# Side-chain changes in a minibinder against CheD

The target, the probable chemoreceptor glutamine deamidase CheD from Thermococcus kodakarensis: MEVKVGIGDYAVAKKTGIISTYGLGSCVGITLYDRLNRVGGLLHALLPESARYGGRGNPAKYVDTGLELLIKDMMKLGASPRRLEAKLFGGAHMFTNVSNENLMVGKKNVEVAKRELKKRGIRLVAEDTGGKGGRTIYLDVSTGKVRMRKVSNGKVIEAVF

The starting design, a minibinder of 71 residues: HLEELKAQVRQIMDDLLEYVKSPAFERALKKDPPKAIEQAVSTFNRGDQLLAGGPTEEDVKQLQEMFDAMQ

The two are predicted to dock like this:
Amino acid sequence: MEVKVGIGDYAVAKKTGIISTYGLGSCVGITLYDRLNRVGGLLHALLPESARYGGRGNPAKYVDTGLELLIKDMMKLGASPRRLEAKLFGGAHMFTNVSNENLMVGKKNVEVAKRELKKRGIRLVAEDTGGKGGRTIYLDVSTGKVRMRKVSNGKVIEAVF
Amino acid sequence: HLEELKAQVRQIMDDLLEYVKSPAFERALKKDPPKAIEQAVSTFNRGDQLLAGGPTEEDVKQLQEMFDAMQ
């Protein structure tokens, strides 16, 4: 069974299933996984920080508040915070030939994601971030492995993390 | 037919790239920076998502409306 996560949303699952998200341009996809309990989660965040970016709408839209929601719901499924391992994807620079720092959201999403993970003591064990191009990821809840598909220089690249 | 819809999405995204370089966007940024940034970023990311997944006619209409709301 596959659960598709949209922009500014998240999902969690236990034991089995695929949690996927499409079109991680400047957005980041954060996966968290507890191997012992086989609890997995995926957050698709649009903006780095709730307070800086207005704080409007669904908290899952922001990396900082979205990560809190993701962890909270994973704990309800039996995950242990100290066992969580993270994988980070996305954060592409999509506004080519635009130098306005306010639009360098992809880089800021990655920076805030790493900061928030470190603050909570969650080890970042894999990443594929930055560059130019969208990514699609699939978290296999039974294993914690993440399949990624991205387009780079017109070619499709697939990898497992 | 799908390629025509993708071309329309690409055109909206190109128009967005020109808009974010314009004095009009700089004025929007000064007036309400969080709103201007979110609108530009969410519109661009939606366009990119549609190109990856295959847009419908309604998706293209909705993307155009998102862009028009910025102006």

The site on CheD consists largely of loops. The binder's first helix lies against target Phe95, Val98 and Leu103, and its second meets the same loop at Asn100, Asn102 and Leu103. Its third helix runs from target Tyr53 and Lys61, past Leu46 and Leu47, to Met94 and the stretch from Tyr22 to Cys27.

All structures and binding effects here, however plausible, are computed rather than measured. Each variant is made from the best design so far, called the current lead, and compared with it.

## The second and third helices

What does Asn45→Ile do in the third helix, where the binder's asparagine hydrogen-bonds to the side chain and backbone of target Ser26 and touches Cys27? The variant is less likely to bind, by the model. No reliable bound arrangement emerges, plausibly because isoleucine's side chain cannot form those hydrogen bonds.

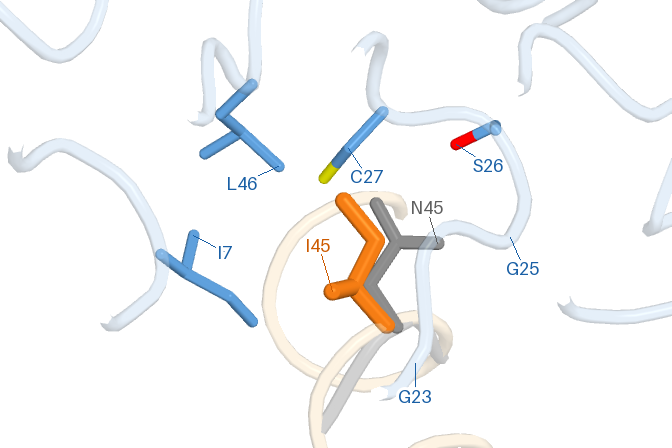
Asn45→Ile overlaid on the earlier pose near target Gly25, Ser26 and Cys27, with the old side chain gray, the new one orange and target residues blue. The close-ups each come from a single predicted structure, whose polar contacts are dashed; the text follows the consensus of the predictions, so the two can differ.

How does Glu38→Leu fare, given that this third-helix glutamate rests against target Leu47 and forms a salt bridge with Lys61? Predicted affinity is lower, and the binder's placement becomes uncertain. Leucine could supply nonpolar contact, but it has no charge to pair with the lysine.

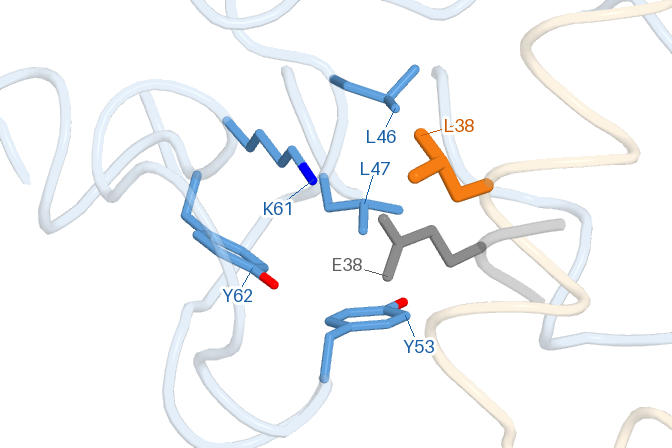
Glu38→Leu beside target Leu47, Tyr53 and Lys61.

In the second helix, binder Leu29 touches target Asn102, so what follows from Leu29→Pro? The change is predicted to be harmful and leaves no dependable complex to inspect. Proline lacks leucine's reach and a backbone amide hydrogen, so it may both lose the contact and distort the helix.

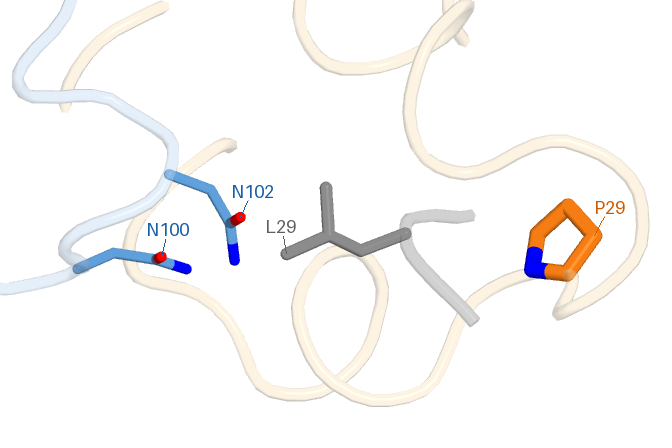
Leu29→Pro overlaid on the earlier pose, with target Asn100 and Asn102.

What happens when Asn45→Tyr replaces the binder's amide beside target Ser26 and Cys27? The result is a poorer predicted binder, with no trustworthy position on CheD. Tyrosine can hydrogen-bond, but its hydroxyl sits at the far end of a bulky ring, probably out of register with this loop.

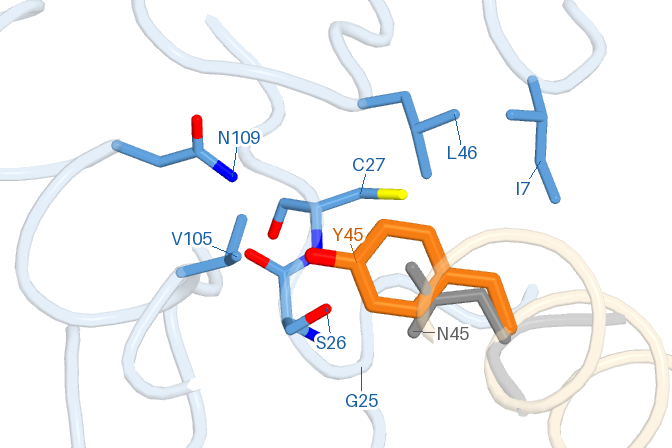
Asn45→Tyr overlaid on the earlier pose, among target Ser26, Cys27, Leu46 and Val105.

What is the effect of Glu38→Gln on the binder's partner for target Lys61? It is predicted to be damaging, and the new contacts cannot be assigned. Glutamine nearly matches glutamate in size and shape, which suggests that the negative charge itself matters.

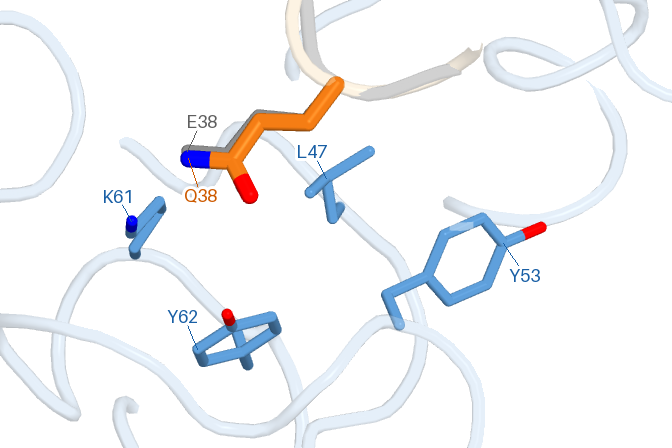
Glu38→Gln overlaid on the earlier pose, near target Leu47, Lys61 and Tyr62.

How does the binder respond to Leu29→Lys, at its contact with target Asn102? By the model, it is less likely to bind and finds no convincing fit. Lysine suits helices, so helix breaking cannot explain both this result and proline's. Leucine's nonpolar bulk may help seat the second helix.

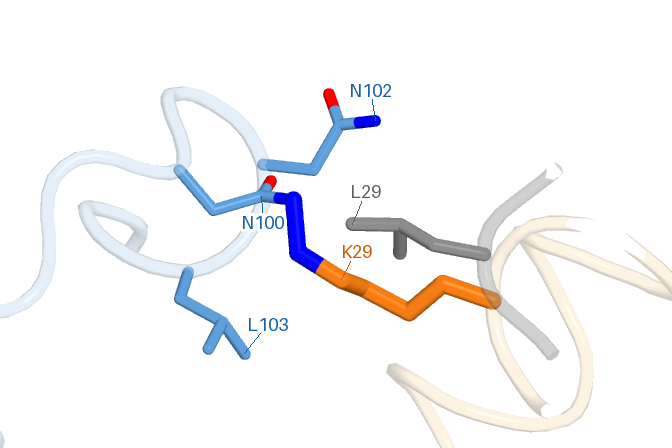
Leu29→Lys with target Asn100, Asn102 and Leu103.

What comes of Glu38→Met, where the binder's glutamate meets target Leu47 and Lys61? Predicted affinity is lower, with the docking left unresolved. Methionine is long and flexible, but reach apparently does not substitute for a salt bridge. The starting design remains the current lead.

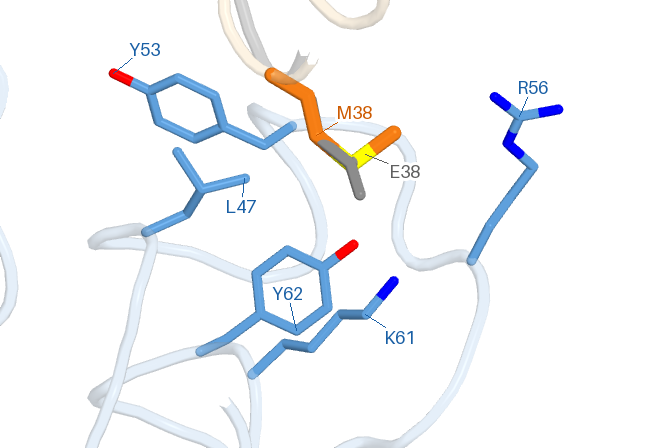
Glu38→Met among target Leu47, Tyr53, Arg56 and Lys61.

## Around target Phe95 and Lys61

On the first helix, what does Leu16→His do where the binder's leucine lies against target Phe95? The change is predicted to be harmless, though it offers no clear gain and is not kept. Histidine only grazes the ring, suggesting that close contact at this position contributes little.

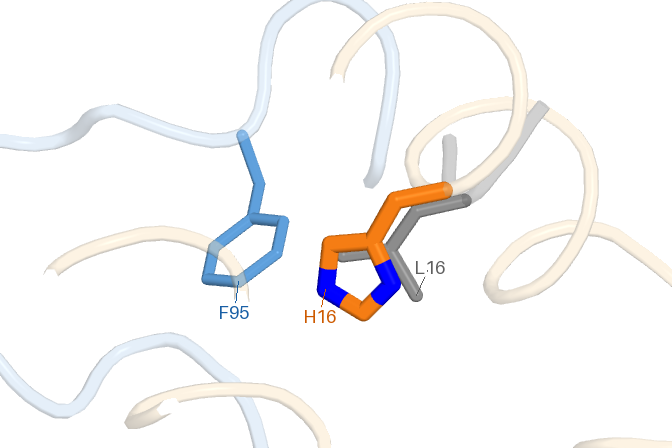
Leu16→His next to target Phe95.

What if Glu38→Trp puts an aromatic side chain where the binder pairs with target Lys61? This variant is a poorer predicted binder and cannot be placed with confidence. Tryptophan removes the charge, and its large ring may also be hard to accommodate.

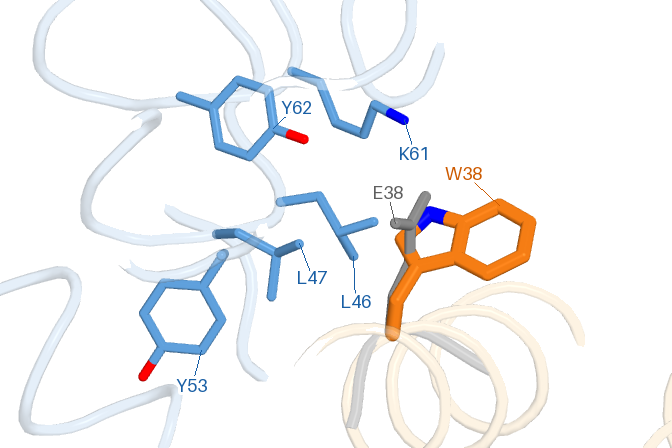
Glu38→Trp overlaid on the earlier pose, with target Leu47, Tyr53, Lys61 and Tyr62.

Binder Pro34, early in the third helix, nestles against target Tyr53 and Gly54, so how does Pro34→Gln turn out? It is predicted to be harmful, and the bound geometry is unclear. Proline often fits well at the start of a helix, and its compact ring may provide a shape that flexible, polar glutamine cannot.

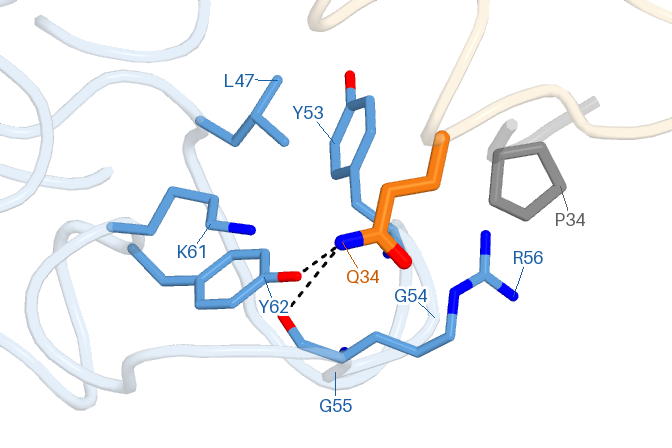
Pro34→Gln near target Tyr53, Gly54, Gly55 and Arg56.

What does Glu38→Asp do to a binder whose glutamate reaches target Leu47 and Lys61? Binding becomes less likely, by the model, and no well-defined complex results. Aspartate keeps the charge but is one carbon shorter, so the acid probably needs sufficient reach as well.

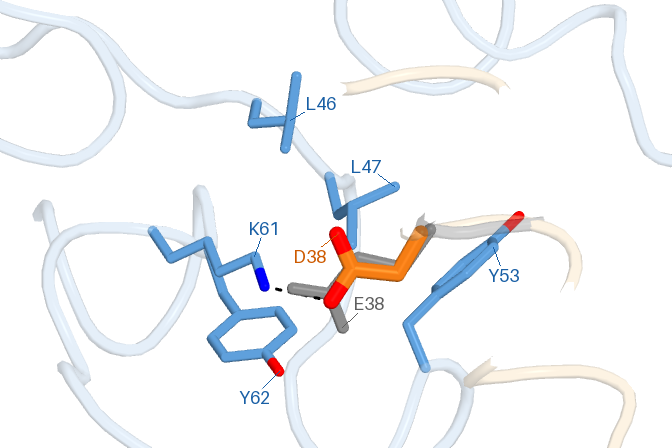
Glu38→Asp beside target Leu46, Leu47 and Lys61.

How does Leu17→Asn fare on the first helix, where the binder's leucine contacts target Phe95? Predicted affinity is higher, and this variant becomes the current lead. Asn17 still meets Phe95, and it also touches target Thr96 and hydrogen-bonds to its backbone. The gain likely comes from giving an exposed backbone group a polar partner while preserving the ring contact.

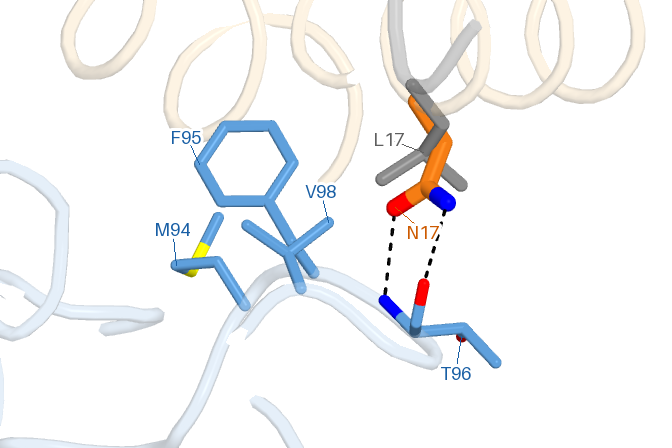
Leu17→Asn with target Met94, Phe95, Thr96 and Val98.

## Polar contacts across the site

With Asn17 in place, what follows from Glu38→Asn at the binder's salt bridge to target Lys61? The variant is a poorer predicted binder than the current lead. Asn38 stays against target Leu47 and hydrogen-bonds to Lys61. Nearby, binder Val41 gains contact with target Leu47, while target Leu46 loses binder Ser42 and gains Asn45. A short, neutral amide seems an inadequate replacement for the ion pair, consistent with a need for both length and charge.

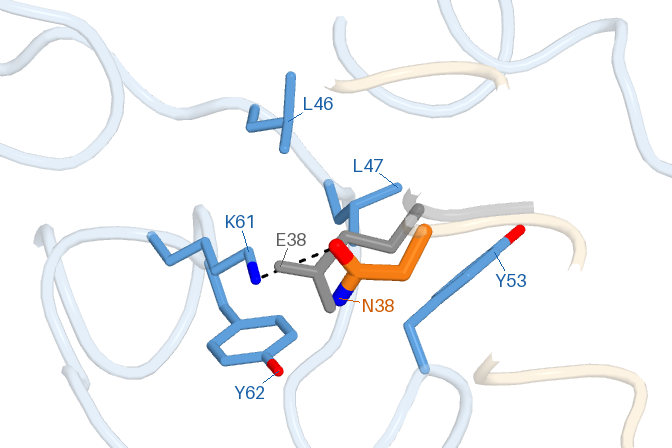
Glu38→Asn among target Leu46, Leu47 and Lys61.

What does Asn45→Glu do where the binder's amide bonds to target Ser26 and touches Cys27? The change is predicted to be damaging. Yet Glu45 keeps those interactions, and it also reaches target Gly25 and bonds to its backbone, so the contacts alone do not explain the result. Stripping water from a longer, charged side chain may cost more than the bonds return. Together with isoleucine and tyrosine, this points to a preference for a compact, neutral, polar residue.

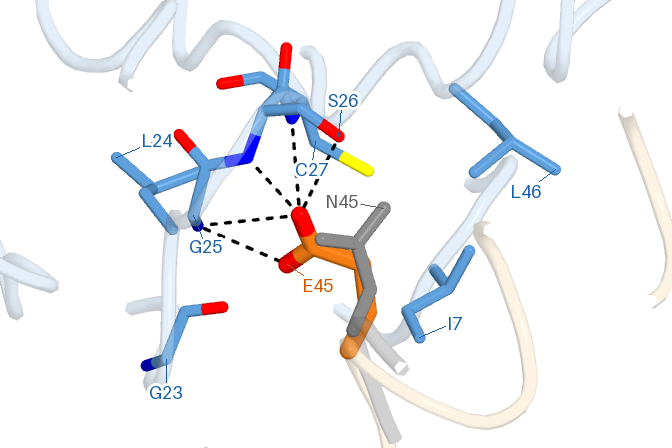
Asn45→Glu beside target Gly25, Ser26 and Cys27.

What is the effect of Asn17→Gly, at the binder residue that touches target Phe95 and bonds to the Thr96 backbone? Predicted affinity is much lower, so Asn17 stays. Glycine scarcely reaches Phe95 and loses Thr96 altogether. Elsewhere, binder Glu38 sits less snugly against target Lys61, although binder Asn45 gains a bond to the target's Gly25 backbone. Removing the side chain probably loosens the hold on the loop, and glycine's flexibility may also destabilize the first helix.

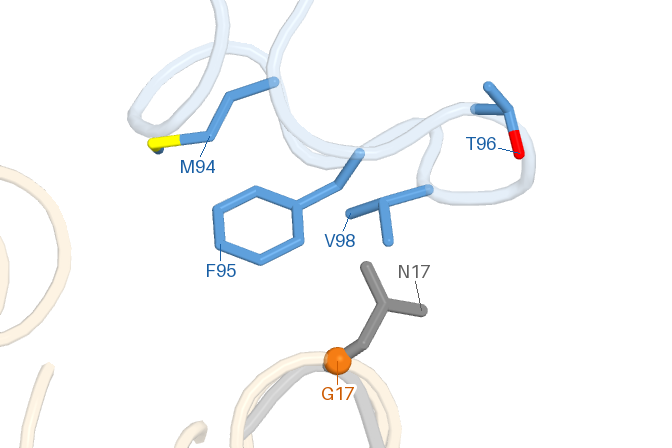
Asn17→Gly near target Phe95 and Thr96.

## The surface around target Met94

How does Phe44→Met turn out in the third helix, where the binder's ring presses on target Met94 and Phe95? The variant is a far better predicted binder and becomes the current lead, carrying Asn17 with it. Met44 touches the same target residues, so new partners do not account for the gain. A slimmer, flexible side chain may fit this surface with less strain than a rigid ring.

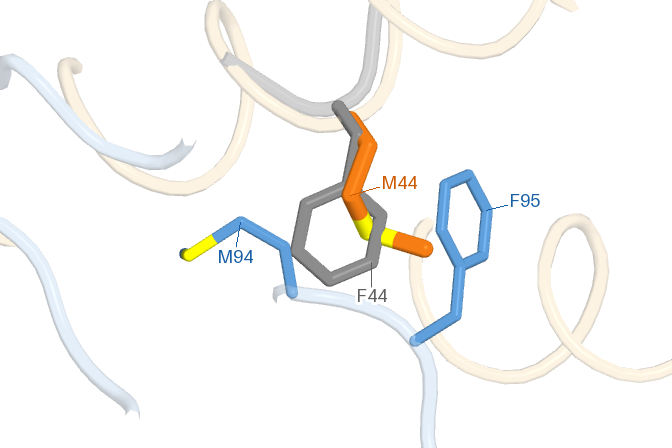
Phe44→Met with target Met94 and Phe95.

One helical turn along, what does Asp48→Val do where the binder's aspartate lies against target Met94? The change is predicted to be advantageous and is kept. Val48 retains Met94 and adds target Gly23 and Gly25. Binder Asn45 gains hydrogen bonds to the backbone of target Gly25 and Cys27, plus contact with Leu46, while binder Gln49 gives up its bond to the target's Tyr22 backbone and its contact with Gly23. A small nonpolar side chain likely suits this methionine and glycine surface better than a charge, and may let Asn45 settle closer.

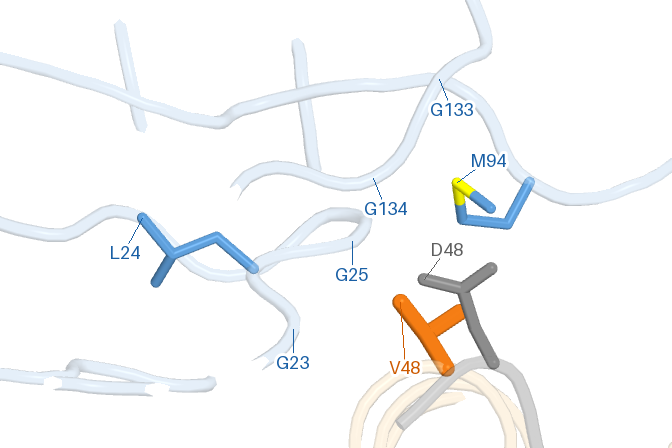
Asp48→Val among target Gly23, Gly25 and Met94.

## The whole interface

The best design of the series carries Leu17→Asn/Phe44→Met/Asp48→Val. By the model, it is far more likely to bind than the starting design, and its interface is predicted with confidence.

Its sequence: HLEELKAQVRQIMDDLNEYVKSPAFERALKKDPPKAIEQAVSTMNRGVQLLAGGPTEEDVKQLQEMFDAMQ

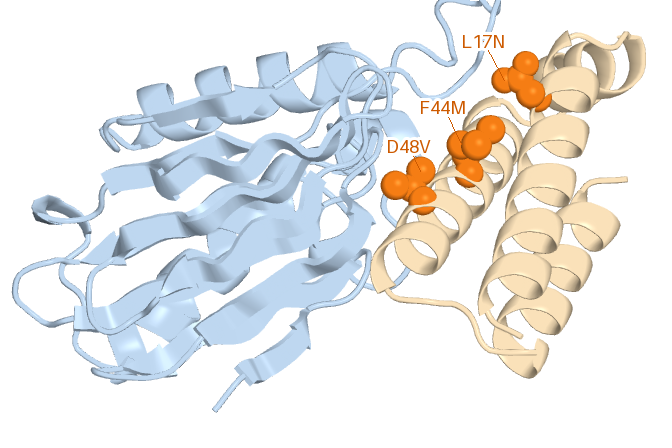
The whole final complex, with the target pale blue, the binder pale orange and the side chains from Leu17→Asn/Phe44→Met/Asp48→Val as orange spheres.

Against CheD, the predictions favor closely fitted polar side chains. Binder position 38 wants glutamate, apparently for both its charge and its reach to target Lys61. Position 45 wants a compact, neutral asparagine for the target loop from Gly25 to Cys27. Position 17 does best with an asparagine that can bond to the backbone of target Thr96.

Alongside these, the predictions favor nonpolar side chains of modest bulk: methionine at binder position 44 against target Phe95, and valine at 48 against target Gly23, Gly25 and Met94. Binder Leu29 and Pro34 are worth keeping, on the few alternatives tried, while position 16 tolerates histidine.

The changes to avoid, by the same predictions, are neutralizing or shortening binder Glu38, putting a nonpolar, bulky or acidic residue at 45, removing the side chain at 17, placing proline or lysine at 29 or glutamine at 34, and returning to phenylalanine at 44 or aspartate at 48.